# Two Helices on a Small-Residue Surface: Redesigning a Minibinder for a Rap1a/Tai Family Immunity Protein

## The starting design

Our target was a Rap1a/Tai family immunity protein from *Pseudomonas*. Proteins of this family protect bacteria against toxins delivered by their neighbours.

Target sequence: MKAGIAAVVALVTSLGGANALADGNELLKQCQAMITFIDSDGKEGGGYGPGYCMGVLSGVTSLRGITNPTFPREYQTCLPTPAPPNIQAARIAVKFMKAYPEKLNLDDGLLVLMALQKAFPCKK

The binder was a 67-residue minibinder.

Starting binder sequence: MTREERKKLAAKEISRLIDAFGNGREDYLEGLKQALKLAFADSDELQEIEVTTKSGKVLTFKFNPNQ

In silico complex, binder last:
Amino acid sequence: MKAGIAAVVALVTSLGGANALADGNELLKQCQAMITFIDSDGKEGGGYGPGYCMGVLSGVTSLRGITNPTFPREYQTCLPTPAPPNIQAARIAVKFMKAYPEKLNLDDGLLVLMALQKAFPCKK
Amino acid sequence: MTREERKKLAAKEISRLIDAFGNGREDYLEGLKQALKLAFADSDELQEIEVTTKSGKVLTFKFNPNQ
């Protein structure tokens, strides 16, 4: 029964954004690195990008209970059952970002939301 | 859902993800922060979200001063 005590002993991690460009240009590169890493069984494409891409994808996916009520219907995502694994979400995001280079200056999380909505829209 | 309920839900979901994948991974945590920024994009008042993992580690995602 130490979880509650440990919660009181705070380990504060400063997570301020170090990069000024959290946009689709960077995310495309990072998600391509994730796909390459997984497809090569860890032999290529490692480094920082795979973890970052995975974090954005899993975070946006898991927080749809908040974003779906907050955003208009055209941004609402209704995932299938079973839910797509992170590698599938990465392929969807990369396809979207490659198809819409004119959108790459937008926020990376927003682009993931748009990509998922396009792939898995909520029906009326 | 109230703002407090949204923060609690977000903290719960992010804690679950950190326990599964991201404990100690700085790159993953930065990605999660972007998802949190999006989830609360309708509010200028979001200052921080505190997340407690199963191991009892407390992580604070800060969104001030410029965001």

Everything here, structures and outcomes alike, was computed; no effect has been checked at the bench.

In the model, the binder laid two helices against a mostly helical target surface. From helix 1, L9 met the target's I66, I14 met L63, L17 lay against S58 and S62, and R16 hydrogen-bonded to S62. Helix 2 did more. Its Y28 sat on M54 and G55 and hydrogen-bonded to S58, A35 nestled against G59 and V60, and L38 filled a greasy patch of F71, G109, L110 and L113. Just past that helix, D42 rested on T70.

Each round changed the best design so far, which I'll call the template. As we go, try calling each result before I give it.

## Round 1: Q34N + L36S

Both positions are in helix 2. On the template, Q34 lay against the target's Y52 and D108 and hydrogen-bonded to D108, while L36 covered L63. The modelled interaction got much weaker, and the template stayed. No trustworthy pose came back, so there are no new contacts to read. One likely factor is that serine is too small and polar to replace leucine against L63.

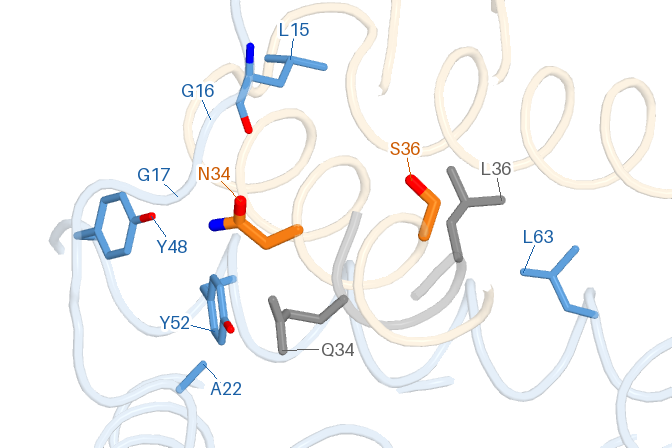
Q34N and L36S, new side chains orange and old ones gray, with the variant laid onto the earlier pose near target residues Y48, Y52 and L63 in blue. Each close-up shows one of several predicted models, with close polar atoms joined by dashes; only those that persist from model to model count as bonds in the text.

## Round 2: R25H + L38I

R25, in the loop between the helices, just grazed the target's G51. L38, late in helix 2, covered F71, G109, L110 and L113. Predicted affinity was essentially unchanged, so the template stayed. I38 kept G109 and L110 but lost F71 and L113, and H25 found no lasting partner. Y28 also lost its hydrogen bond to S58, while D27 gained contact with Y52. Isoleucine is as greasy as leucine, which may be why the patch tolerated it.

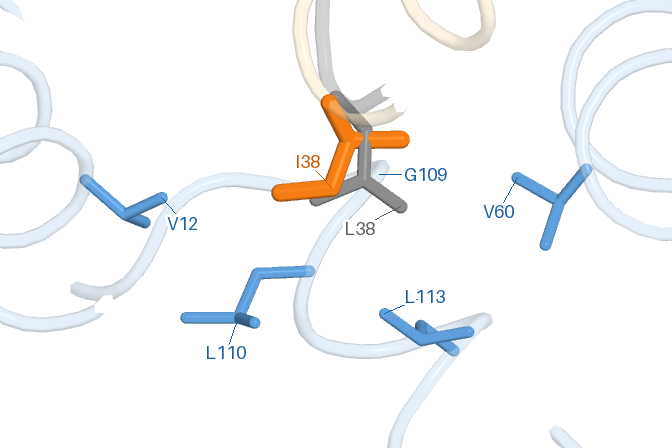
L38I, with the old binder laid onto the new pose, near target residues V60, G109, L110 and L113.

## Round 3: R25K + L59F

Here R25 changed again, this time to lysine, alongside L59 in the second strand, which had no steady contact with the target. The pair was predicted to bind far more weakly, and the template was kept. The model lost confidence in the pose. Since neither old residue did much at the interface, the contacts don't explain the size of the drop.

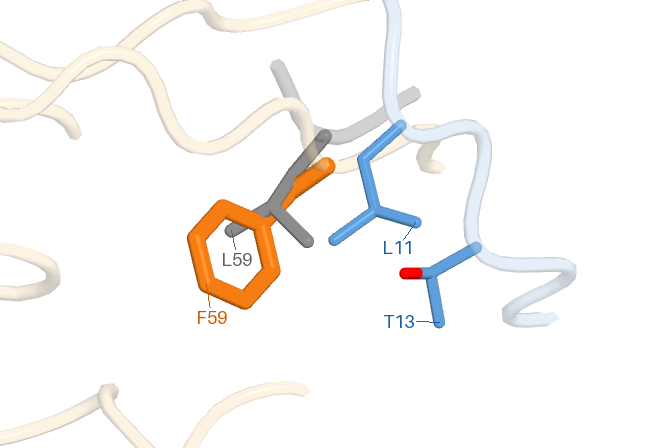
L59F, with the variant laid onto the earlier pose, near target residues L11 and T13.

## Round 4: R6K + S43E

R6, near the start of helix 1, brushed the target's I66 and T70. S43, in the loop after helix 2, touched nothing steadily. This pair was predicted to bind more tightly and became the new template. K6 now lay firmly against I66, and nearby L9 picked up G65; E43 still made no steady contact. Lysine keeps the positive charge, and its long carbon chain probably suits I66.

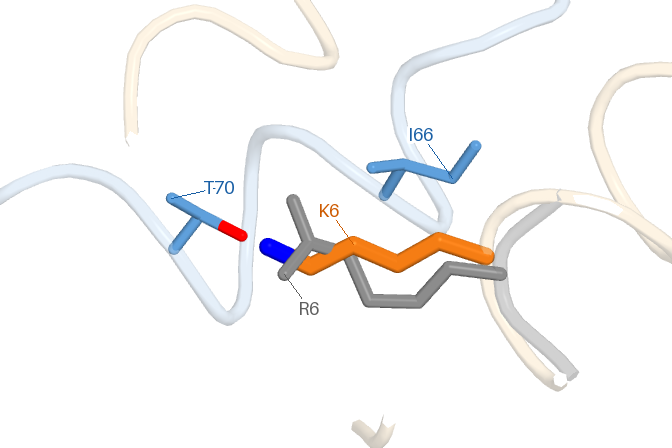
R6K, with the old binder laid onto the new pose, near target residues I66 and T70.

## Round 5: A35G + A41E

A35, in the middle of helix 2, sat against the target's G59 and V60. A41, in the loop just after that helix, had no steady contact. Predicted affinity decreased, and the round 4 template stayed. The pose shifted: G35 only skimmed V56, G59 and V60, and contacts from L9, I14 and F40 were lost, despite gains from E13, G31 and L32. Glycine has no side chain to fill the space and tends to loosen helices, which may have contributed.

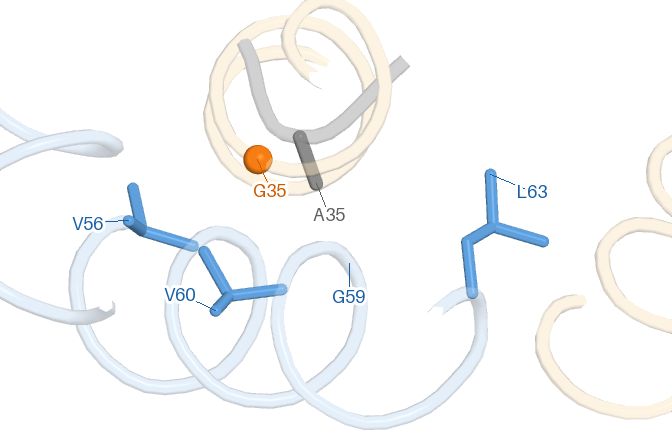
A35G near target residues V56, G59, V60 and L63.

## Round 6: S15K + Q34D

S15, on helix 1, had no steady contact. Q34 touched the target's A22, Y52 and D108, and hydrogen-bonded to D108. The modelled interaction got stronger, and this pair became the template. The contacts don't explain why: K15 still touched nothing steadily, and D34 now sat near D107 and D108, where like charges should repel. I14 and F40 also lost contacts.

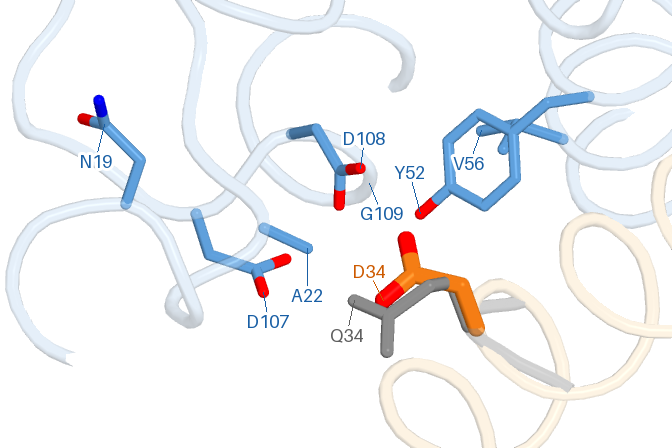
Q34D near target residues A22, Y52, D107 and D108.

## Round 7: L9M + A10L

These neighbours sit on helix 1. L9 lay against the target's G65 and I66, and A10 grazed L63 and I66. The double change was predicted to bind much more weakly, so the template held. M9 kept I66 but lost G65, while L10 made fuller contact with L63 and I66. Yet the pose shifted, and R16 lost its hydrogen bond to S62. The bulkier leucine at position 10 may have cost more fit elsewhere than it gained locally.

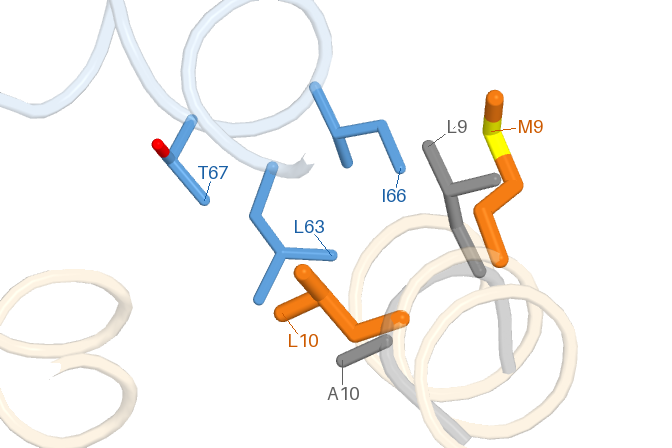
L9M and A10L, with the old binder laid onto the new pose, near target residues L63, I66 and T67.

## Round 8: L17E + D27I + A35Q

L17, on helix 1, sat against the target's S58 and S62. D27, early in helix 2, touched Y48, G51 and Y52, and A35 still rested on G59 and V60. Together these changes sharply weakened the modelled interaction, and the template stayed. The new pose couldn't be trusted. Glutamine is larger than alanine and may not fit so close to G59.

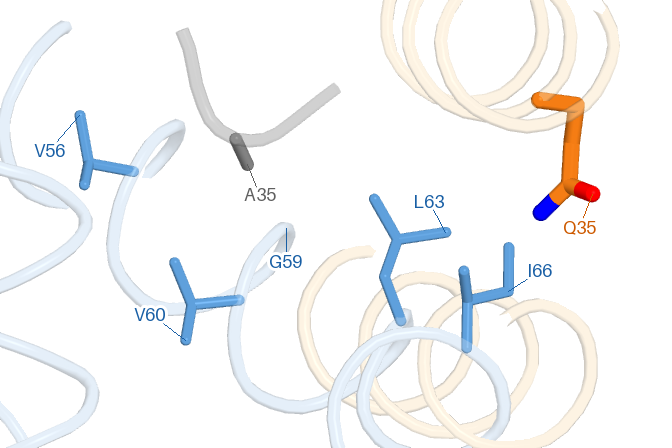
A35Q, with the variant laid onto the earlier pose, near target residues V56, G59, V60 and L63.

## Round 9: R25H + Y28T + L38W

By now R25 hydrogen-bonded to the backbone of the target's G47. Y28 covered M54 and G55 and hydrogen-bonded to S58, while L38 held its greasy patch. Predicted affinity fell a long way, leaving the template in place, again without a dependable pose. Threonine lacks tyrosine's broad ring, a plausible loss over M54, though the three changes can't be separated.

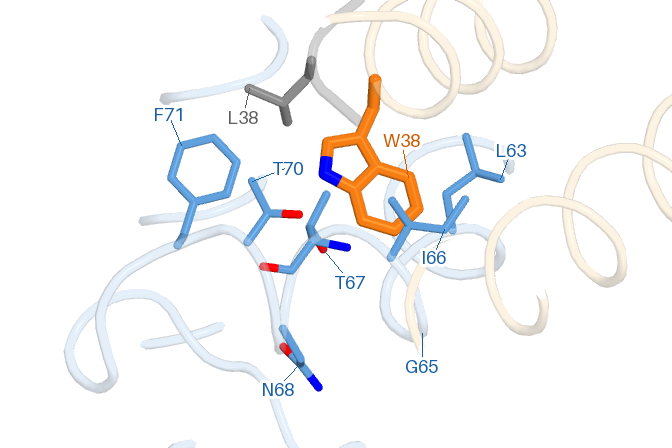
L38W, with the variant laid onto the earlier pose, near target residues I66, T67, T70 and F71.

## Round 10: L32H + A39V

Both residues belong to helix 2: L32 rested on the target's G55, and A39 on L63 and I66. The variant was predicted to bind far more weakly, and the template carried on. Locally, little seemed wrong. H32 touched G55 and G59, its backbone hydrogen-bonded to G55, and V39 kept both of its partners. But K6, L9 and E13 on helix 1 each lost a contact, so extra bulk in helix 2 may have disturbed the fit.

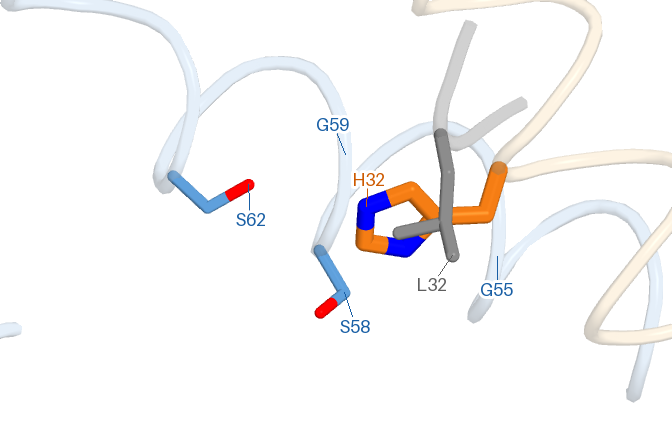
L32H near target residues G55, S58, G59 and S62.

## Round 11: L36F + D42P

L36 covered the target's L63, and D42 touched T70. The modelled interaction became much weaker, and the template remained. F36 kept L63 and added G59, whereas P42 lost its steady contact. L17, L32 and L38 each gave up a contact too. Phenylalanine's larger ring may have crowded its surroundings, but the proline could share the blame.

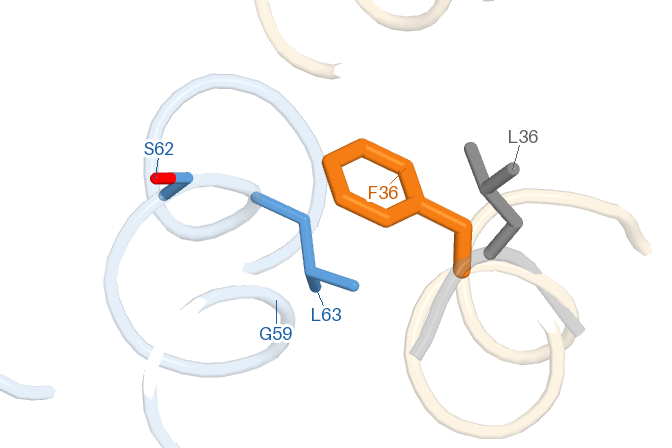
L36F near target residues G59, S62 and L63.

## Round 12: K6E + Y28F + L38K

K6 lay on the target's I66, Y28 combined its ring contacts with the hydrogen bond to S58, and L38 sat in the patch around F71 and L110. This trio was predicted to bind far more weakly, so the template didn't move. No reliable pose emerged. A charged lysine is a poor match for a greasy patch, and phenylalanine lacks the hydroxyl tyrosine uses for hydrogen bonding.

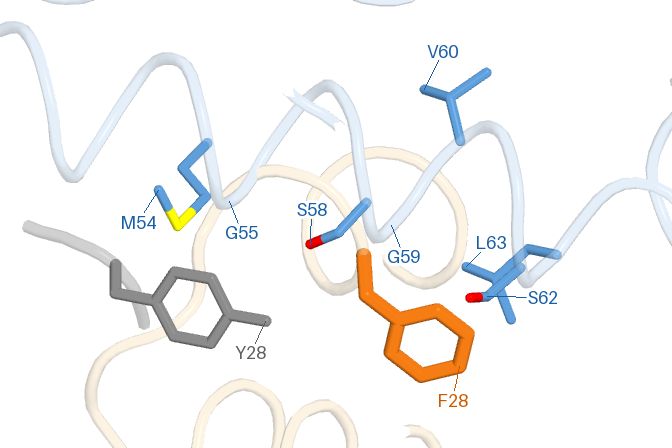
Y28F, with the variant laid onto the earlier pose, near target residues M54, G55 and S58.

## Round 13: G24N + R25N + L46E

All three positions are in loops. R25 hydrogen-bonded to the backbone of the target's G47; G24 and L46 had no steady contact. Predicted affinity increased, and the trio became the template. N25 only grazed G51, and N24 and E46 stayed clear of the target. Elsewhere, D34 gained a hydrogen bond to Y52 and moved out of D107's range, while L38 added T67. That relief of like charge may have helped, though it doesn't tell us which change mattered.

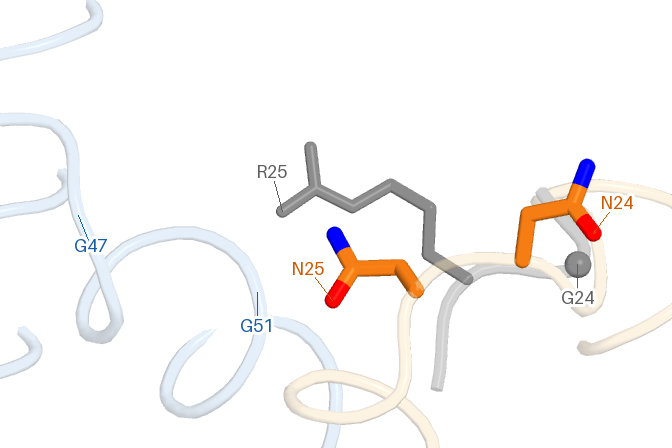
G24N and R25N near target residues G47 and G51.

## Round 14: D27N + L32F

D27 touched the target's Y48, G51 and Y52, and L32 sat on G55. The pair was predicted to bind much more weakly, and the round 13 template stayed. N27 lost Y52. F32 reached G55, G59 and L63, but L17 lost both serines and R16 its hydrogen bond to S62. The large ring probably crowded helix 1.

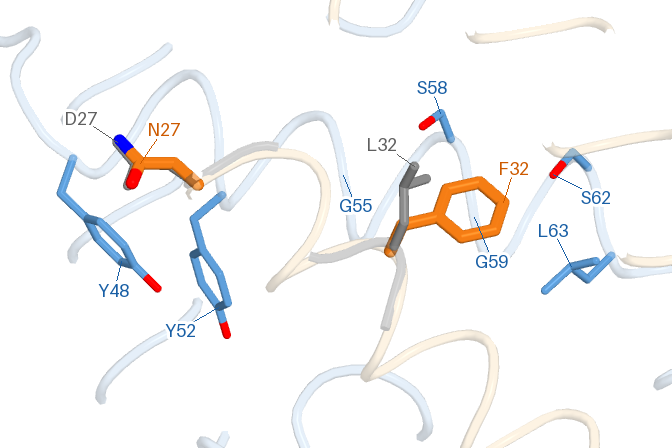
D27N and L32F near target residues Y48, Y52, G55, G59 and L63.

## Round 15: N25Q + E30G + A35L

N25 grazed the target's G51, E30 skimmed A18, Y48 and Y52, and A35 kept its place on G59 and V60. A large drop in predicted affinity followed, and the template survived. The pose was too uncertain to interpret. Leucine may be too big for alanine's spot, and glycine at position 30 may have loosened the helix.

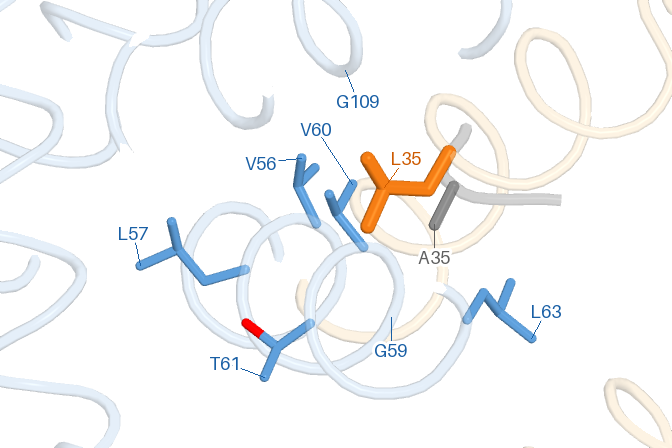
A35L, with the variant laid onto the earlier pose, near target residues V56, G59, V60 and L63.

## Round 16: L36R + L38F

L36 covered the target's L63, while L38 now reached V60, T67, F71, G109, L110 and L113. The modelled interaction weakened greatly, so the template was retained. R36 had no steady contact, and F38 kept only V60, G109 and L113. Charged arginine is a poor partner for greasy L63.

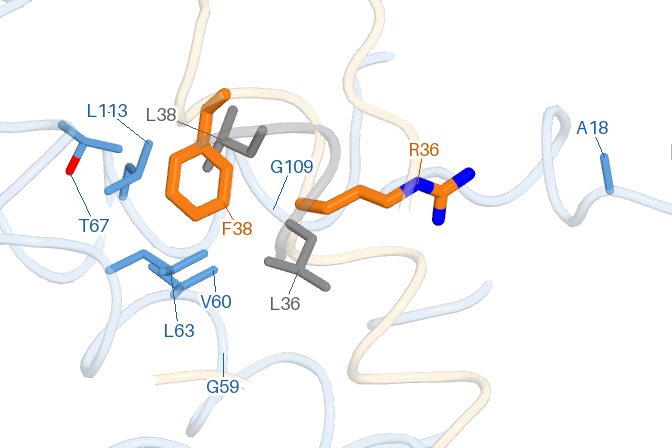
L36R and L38F near target residues V60, L63, T67, G109 and L113.

## Round 17: L17M + D42P

L17 rested on the target's S58 and S62, and D42 on T70. This pair was predicted to bind far more weakly, and the template stood. M17 kept both serines, but P42 only grazed T70 and R16 lost its hydrogen bond to S62. These modest contact changes don't fully account for so large a drop.

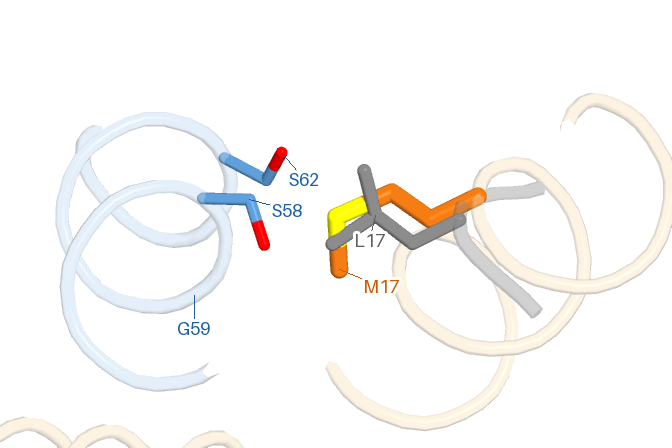
L17M near target residues S58, G59 and S62.

## The final design

The best design overall was the round 13 template, predicted to bind far more tightly than the start. It carried R6K, S15K, G24N, R25N, Q34D, S43E and L46E.

Final binder sequence: MTREEKKKLAAKEIKRLIDAFGNNNEDYLEGLKDALKLAFADEDEEQEIEVTTKSGKVLTFKFNPNQ

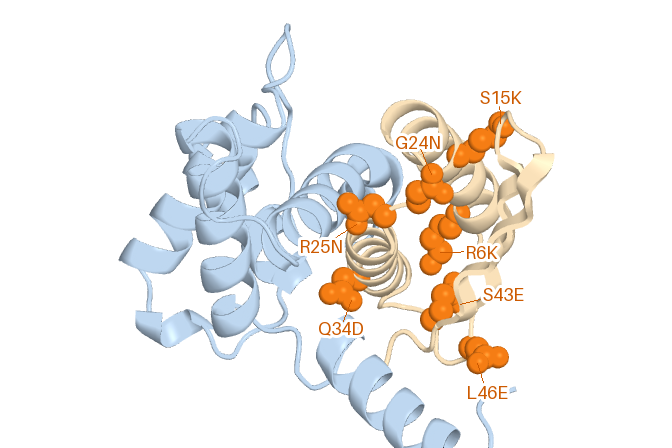
The whole final complex, with the target pale blue, the binder pale orange and the side chains that differ from the start shown as orange spheres.

## What this target wants from a binder

Changes always came in groups, so these are leanings in the predictions, not proofs about single residues.

The predictions favor keeping the core of helix 2. Position 28 wants tyrosine, for its ring against M54 and G55 and its hydrogen bond to S58. Position 35 wants alanine: glycine, glutamine and leucine all appeared in weaker variants. Leucine looks best at 32 and 36, over G55 and L63. At 38, leucine or perhaps isoleucine suits the greasy patch; lysine, tryptophan and phenylalanine came with large losses.

On helix 1, the predictions favor leucine at 9 and 17, arginine at 16 to hydrogen-bond with S62, and lysine at 6 beside I66. Aspartate looks worth keeping at 27 and 42, since every variant that replaced either one fell well behind. Position 34 accepted aspartate despite the acidic neighbours, for reasons still unclear.

The gains came with mostly polar or charged changes at the edges and in loops, many without steady target contact. So avoid extra bulk near the target's glycines, avoid charge against L63 or the patch around L110, and remember that a new local contact can cost fit elsewhere.